# Fitting a nanobody to the helical face of a RelE/StbE toxin

The nanobody covered a surface formed by two helices, the loop between them and a neighbouring strand, where hydrophobic side chains lay among charged ones. This surface belonged to a RelE/StbE family mRNA interferase, the toxin of a type II toxin-antitoxin system from Chloroflexota. All structures and outcomes were computed, not measured in the laboratory.

Target: MPHRIEISPSAGKDLKRLPLQVCERLEADILALADDPYPKGVHKIQGTQRAYRIRIGSYRIVYEVYKEQQVVVILRVARRSKSTYKGI

Starting nanobody: QVQLVESGGGLVQPGRSLRLSCAASGYTSEILFMAWYRQAPGKQRELVASINIDGNTRYADSVKGRFTISRDNGKNTVYLQMNSLKPEDTAVYYCNVWFQNYWGQGTQVTVSS

The two are predicted to dock like this:
């Protein structure tokens, strides 16, 4: 059975700031994590037990996978170049 | 646990209107995104319209100018006003909460002379 997707409070705040068109595009790829939480291109976040990140276009999605509970918790949705320290 | 209950479907003649409602219950946090999908027999489910908590909307090209999505955040209810209905609008209509994968059981809309 597929995993359940949960949106953390911090990811909810991230999503509320995005244009609806962007959320529409992200929704399909985030839901795909329910069926395959380890898609091609996934990176396990070093120093964590169950956190991962993927890239969807110009966005980075950080999430945790709880295999026993069959849940994926979306932790952050951030634009890769937004508010970077580079150059400033 | 979140439940979604659609209502307002039926059999109508072409050119008529219907208003669908979907009430969400059992939630413990605000619902950020709600959407209407439809699925005709033998076809893939397709996005019809979406609305965010601030009332911004988007529509499939096939329904623009005829359908209007709205929501009542106080009731966690989403509506779909369907005007100028055509036979190709015949489908089961489902409401959905994005990112949390909550689906209703659907309401049948049949447009036929």
């Amino acid at each position: 059975m597929p995993h359940r997707i949960e949106i953390s409070p911090s990811a909810g705040k991230d999503l509320k700031r995005l244009p609806l068109q962007v959320c529409e595009r992200l929704e399909a790829d985030i839901l795909a994590l329910a069926d395959d939480p380890y898609p091609k291109g996934v990176h396990k976040i070093q120093g964590t037990q169950r956190a991962y990140r993927i890239r969807i276009g110009s966005y980075r999605i950080v999430y945790e996978v709880y295999k026993e509970q069959q849940v994926v918790v979306i932790l952050r949705v951030a634009r890769r170049s937004k508010s970077t320290y580079k150059g400033i | 646990q979140v439940q979604l209950v659609e209502s307002g479907g039926g059999l109508v003649q072409p050119g008529r209107s219907l208003r669908l409602s979907c009430a969400a219950s059992g939630y413990t946090s605000e619902i950020l995104f709600m959407a209407w999908y439809r699925q005709a027999p033998g076809k893939q489910r397709e996005l019809v319209a979406s609305i965010n908590i601030d009332g911004n909307t988007r529509y499939a090209d096939s329904v623009k100018g005829r359908f209007t999505i709205s929501r009542d955040n106080g009731k966690n209810t989403v509506y779909l006003q369907m005007n100028s209905l055509k036979p190709e609008d015949t489908a089961v209509y489902y409401c959905n909460v994005w990112f949390q994968n909550y689906w209703g059981q659907g309401t049948q809309v049949t447009v036929s002379s």

Numbering is sequential along each chain and follows no antibody scheme. Residues belong to the nanobody unless labelled as the target's.

Initially, CDR1 lay over target G12, L15, K16, L20 and C23, and CDR2 met target L20, Q21 and E24. CDR3 followed the second helix to target L31 and reached the strand at target I7. Each mutant was made from the best design so far, the current lead, and compared with it.

## CDR2 and the aromatic residues of CDR3

T57→M/W98→Y was likely very detrimental to binding, relative to the starting design. In CDR3, W98 had rested against target L20, C23, E24 and E27, whereas T57 in CDR2 only grazed target L20. The mutant could not be placed reliably on the target. Loss of the broad indole ring was a plausible cause, but the replacements were not tested separately.

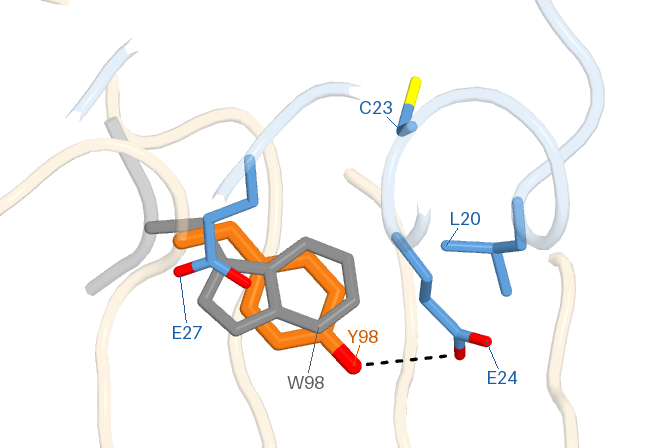
W98→Y is shown with the old side chain in gray, the new one in orange and target L20, C23, E24 and E27 in blue. These views use one predicted model apiece and draw its polar contacts as dashes; the text follows the consensus of the predictions, so the two can differ.

The N56→K/R58→S mutant's predicted affinity was higher than that of the starting design, and it became the current lead. In CDR2, S58 gave up arginine's salt bridge with target E24, stayed against target L20 and hydrogen-bonded to target Q21. K56 only skimmed target K16 and L20, and W98 lost its contact with the latter. A compact polar residue may have suited position 58, although either replacement could have contributed.

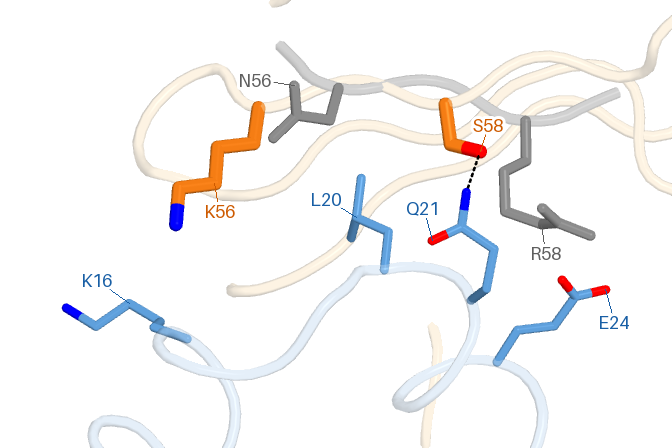
N56→K/R58→S is shown with target K16, L20, Q21 and E24.

Per the model, S50→Y/N52→D probably lowered affinity sharply. Both CDR2 positions had made only glancing contacts. Y50 now leaned on target L20, while D52 found no lasting partner. Contacts appeared elsewhere, including a salt bridge from D54 to target K16, but F33 in CDR1 left target L20 and C23. The bulky tyrosine may have disturbed this hydrophobic packing.

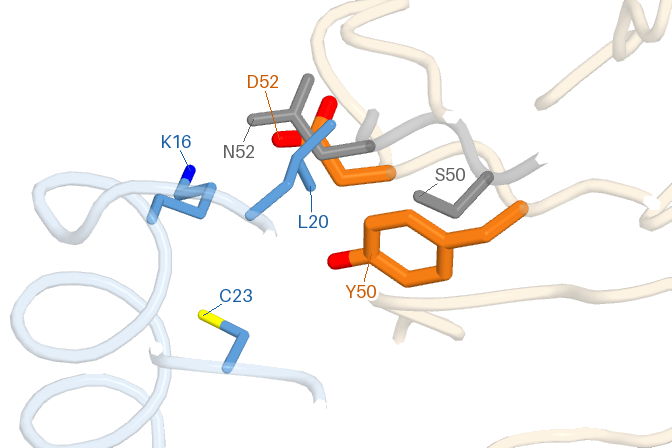
S50→Y/N52→D is shown with target K16, L20 and C23.

There was reason to expect that S58→N/Q100→N made binding neither stronger nor weaker, and the lead was retained. N58 lay against target L20 and Q21 without serine's hydrogen bond, suggesting that this bond was dispensable. In CDR3, either amide at position 100 merely brushed target I5 and L31.

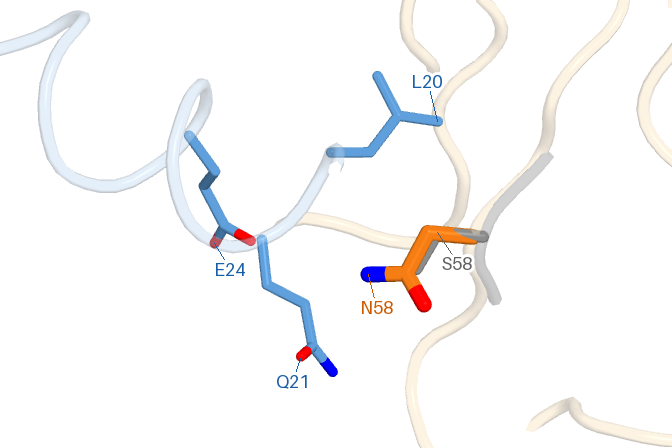
S58→N is shown with target L20, Q21 and E24.

I53→Y/T57→L was flagged for a possible affinity loss. In CDR2, I53 had scarcely reached target K16, whereas tyrosine packed against it and hydrogen-bonded to its backbone. Position 57 remained at the fringe of target L20. These contacts did not explain the decline.

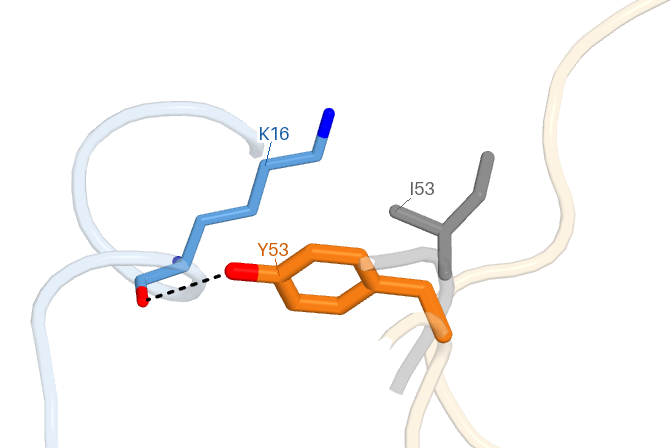
I53→Y is shown with target K16.

The I53→F/F99→I mutant was predicted to perform far worse than the current lead. F99 in CDR3 had nestled among target I7, L15, E27 and I30, with a backbone hydrogen bond to target E27. No dependable binding orientation emerged for the mutant. Because I53 had been peripheral, exchanging the flat ring at 99 for a shorter, branched side chain seemed the likelier cause.

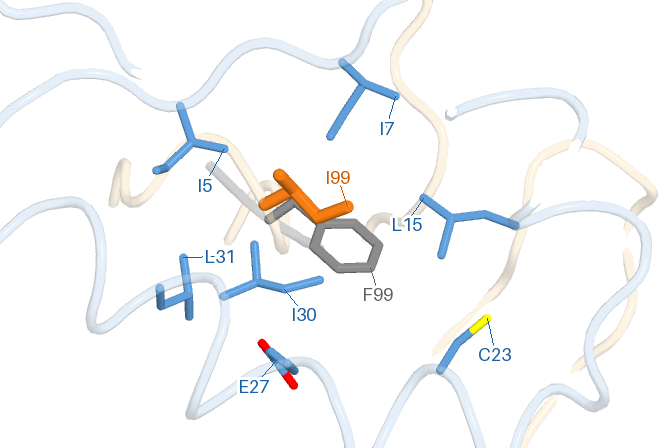
F99→I is shown with target residues including I7, L15, E27 and I30.

W98→L/N101→P was likely to be highly detrimental to binding. Tryptophan had spanned target C23, E24 and E27, but leucine reached only the last. Proline preserved asparagine's contact with target L31, and new hydrogen bonds from Y37 and S50 to the target's glutamates did not compensate. Reduced coverage of the helix, a constrained CDR3 backbone or both may have been responsible.

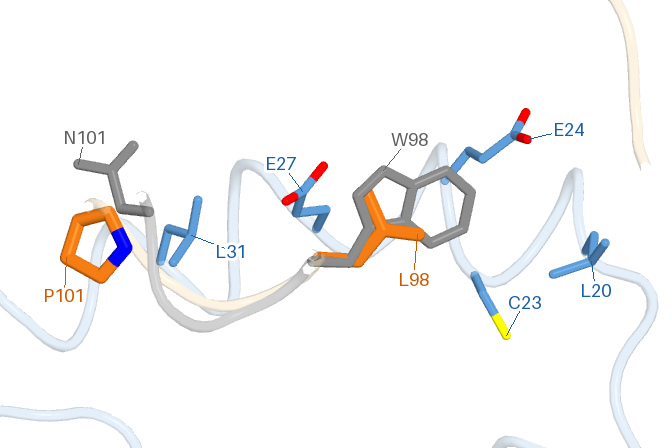
W98→L/N101→P is shown with target L20, C23, E24, E27 and L31.

## The flanks of CDR2 and CDR3

The S50→V/N101→Q mutant's computed affinity exceeded that of the current lead, and both replacements were carried forward. N101 had rested on target L31, whereas the longer glutamine hydrogen-bonded to the backbone of target H3, just before the strand. V50, like serine, hardly met target L20. Glutamine's extra reach offered the more visible explanation, though it was not isolated.

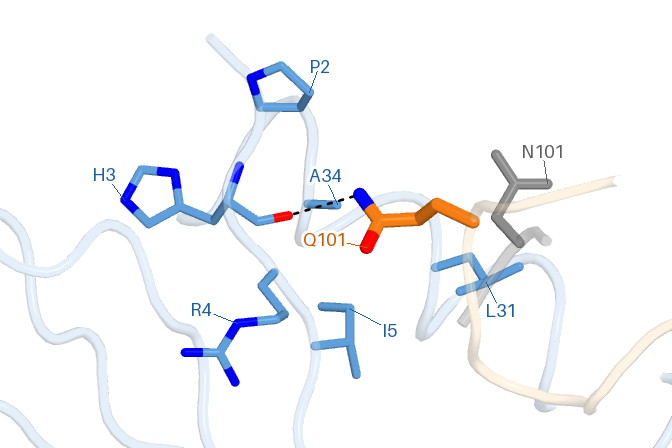
N101→Q is shown with target residues including H3, R4, I5 and L31.

According to the model, N52→S/N96→K probably boosted affinity, and this mutant became the lead. In CDR3, N96 had only approached target E27, while the long, positive lysine formed a salt bridge with it. S52 remained marginal. Elsewhere, E30 recovered the salt bridge to target K16 seen in the starting design, K56 bonded to the backbone of target L18, and F99 reached target L26. Charge pairing plausibly helped to seat the loops, perhaps assisted by the smaller residue at 52.

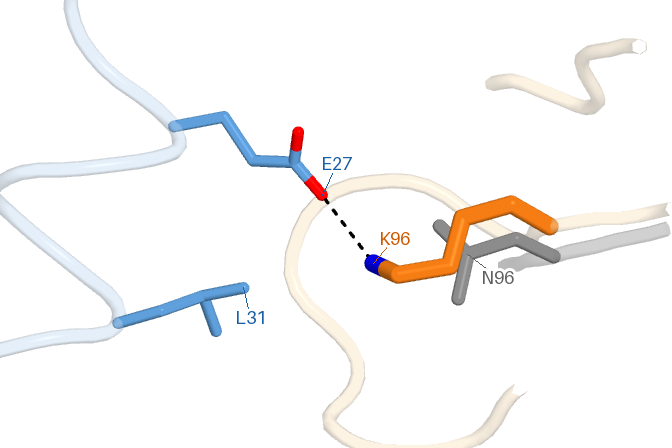
N96→K is shown with target E27 and L31.

## The hydrophobic patch and its rim

There was reason to expect that F33→W/T57→K made binding weaker. In CDR1, the larger ring kept target L15 and C23 but traded target L20 for K16, while K57 stayed peripheral. E30, I53 and K56 each lost an interaction with target K16, suggesting that tryptophan crowded that part of the rim.

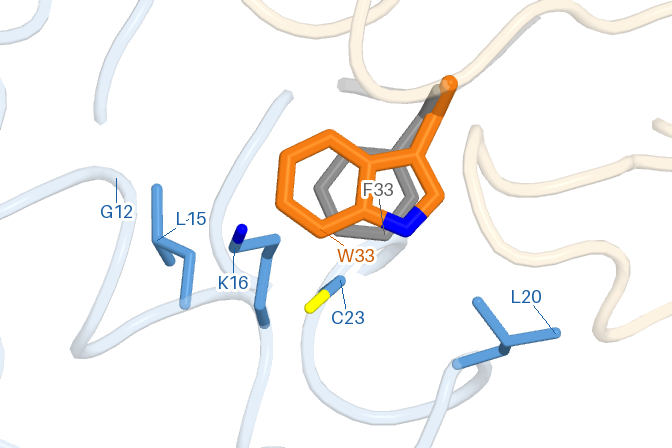
F33→W is shown with target G12, L15, K16, L20 and C23.

V97→I/F99→E raised a flag for a possible large loss of affinity. In CDR3, V97 had only grazed target E27, but F99 had been surrounded by target I7, L15, C23, L26, E27 and I30. The modelled complex was too uncertain to interpret. A carboxylate would presumably be costly to bury in this largely nonpolar site, especially beside another glutamate.

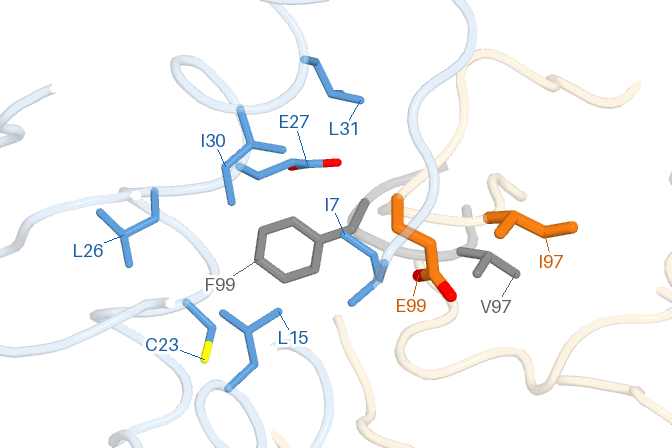
V97→I/F99→E is shown with target residues including I7, L15, L26, E27 and I30.

Against the target, S52→L/Q100→A was expected to perform worse than the current lead. Serine's faint contact with target L20 gave way to leucine packing on target K16, and alanine lost glutamine's light touch on target I5. Meanwhile, I53 no longer packed against target K16, nor F99 against target L26. The added contact may have come at the expense of established ones.

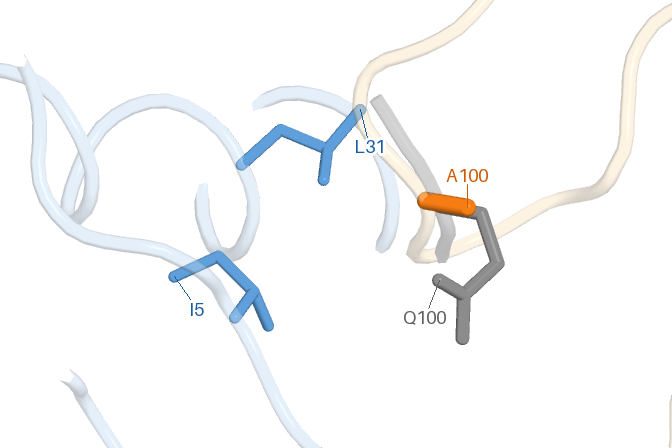
Q100→A is shown with target I5 and L31.

F99→L/Q101→R was likely detrimental to binding, relative to the lead. Leucine retained target I7, E27 and I30 and added L31, but lost target L15, C23 and L26. Q101 had by then been hydrogen-bonded to the backbone of target H3 and I5. Arginine instead bonded to the backbone of target L31 and paired with target D35, while CDR1 lost contacts. The new salt bridge apparently could not offset a less completely filled patch and release of the strand.

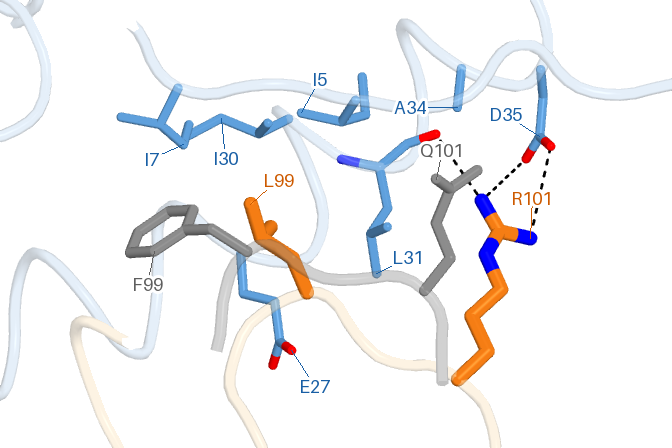
F99→L/Q101→R is shown with target residues including I5, I7, I30, L31 and D35.

The F33→Y/W98→K mutant's modelled affinity was far lower than the lead's. Y33 exchanged packing on target L15, L20 and C23 for hydrogen bonds to the backbone of target L15 and K16. K98 formed salt bridges with target E24 and E27 but lacked tryptophan's contact with target C23. E30, I53 and K56 also lost interactions. Polar pairing seemed a poor substitute for aromatic packing here.

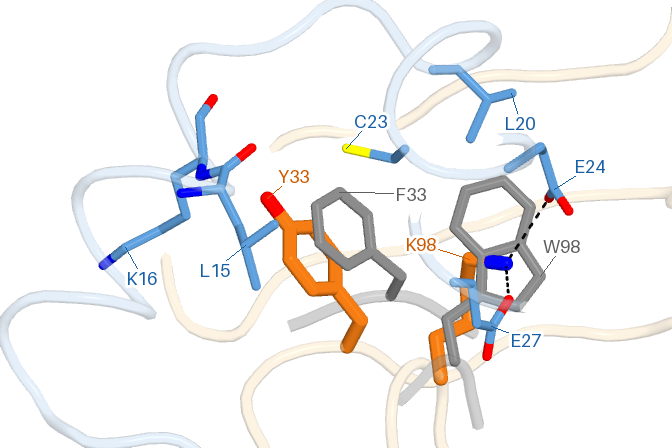
F33→Y/W98→K is shown with target L15, K16, L20, C23, E24 and E27.

Per the model, L32→Q/K56→F probably reduced affinity. L32 in CDR1 had covered target G12 and K16, whereas glutamine made no persistent contact. F56 lay against target K16, but its ring could not reproduce lysine's hydrogen bonds to the backbone of target K16 and L18. F33 shifted off target L20 and C23, and E30 lost its salt bridge, suggesting a poorer fit around the first helix.

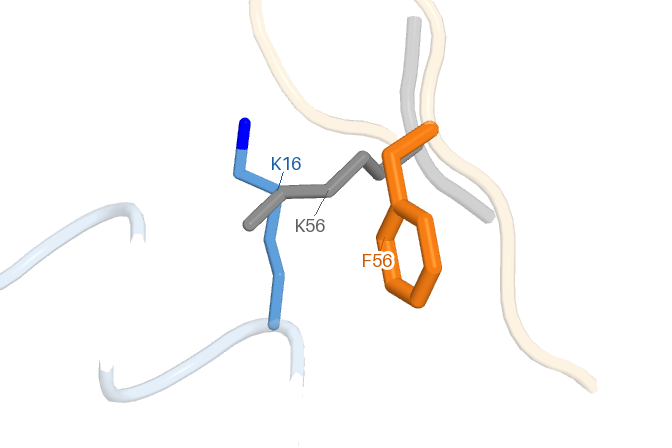
K56→F is shown with target K16, with the old binder laid onto the new pose.

There were grounds to expect that V50→F/Q101→F made binding much weaker. F50 pressed on target L20, which valine had only brushed. F101, unable to form side-chain hydrogen bonds, left the strand for target L31 and A34, while E30 and L32 lost their hold on the first helix. Both mutants with an aromatic residue at 50 had thus fared badly, although each carried a second replacement.

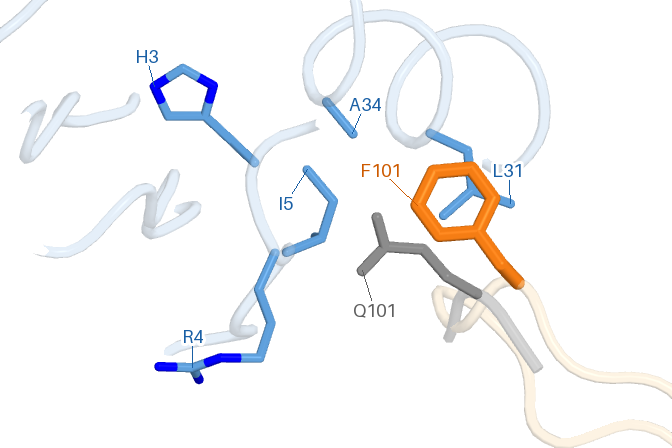
Q101→F is shown with target H3, R4, I5, L31 and A34.

## The interface as a whole

The best design carried S50→V/N52→S/N56→K/R58→S/N96→K/N101→Q. It was predicted to bind far better than the starting nanobody, and its interface was modelled with confidence.

Final nanobody: QVQLVESGGGLVQPGRSLRLSCAASGYTSEILFMAWYRQAPGKQRELVAVISIDGKTSYADSVKGRFTISRDNGKNTVYLQMNSLKPEDTAVYYCKVWFQQYWGQGTQVTVSS

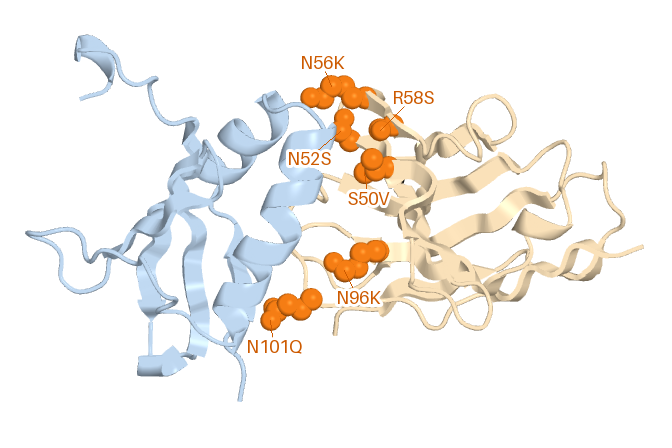
The final complex is shown with the target in pale blue, the binder in pale orange and the side chains that differ from the start as orange spheres.

Because replacements came in pairs, preferences at single positions remained inferences. The predictions favored an aromatic centre: F99 in the patch around target I7, L15, L26 and I30, W98 along target C23, E24 and E27, and F33 against target L15, L20 and C23. Around it, they favored nonpolar L32 and I53 beside target K16, and complementary charges, with E30 facing target K16 and K96 facing target E27. Long hydrogen-bonding side chains, K56 and Q101, reached the target's backbone, while compact residues suited positions 50, 52 and 58.

The predictions disfavored smaller or charged residues at 98 and 99, a larger or more polar ring at 33, aromatic bulk at 50, and new rim contacts gained at the cost of central packing.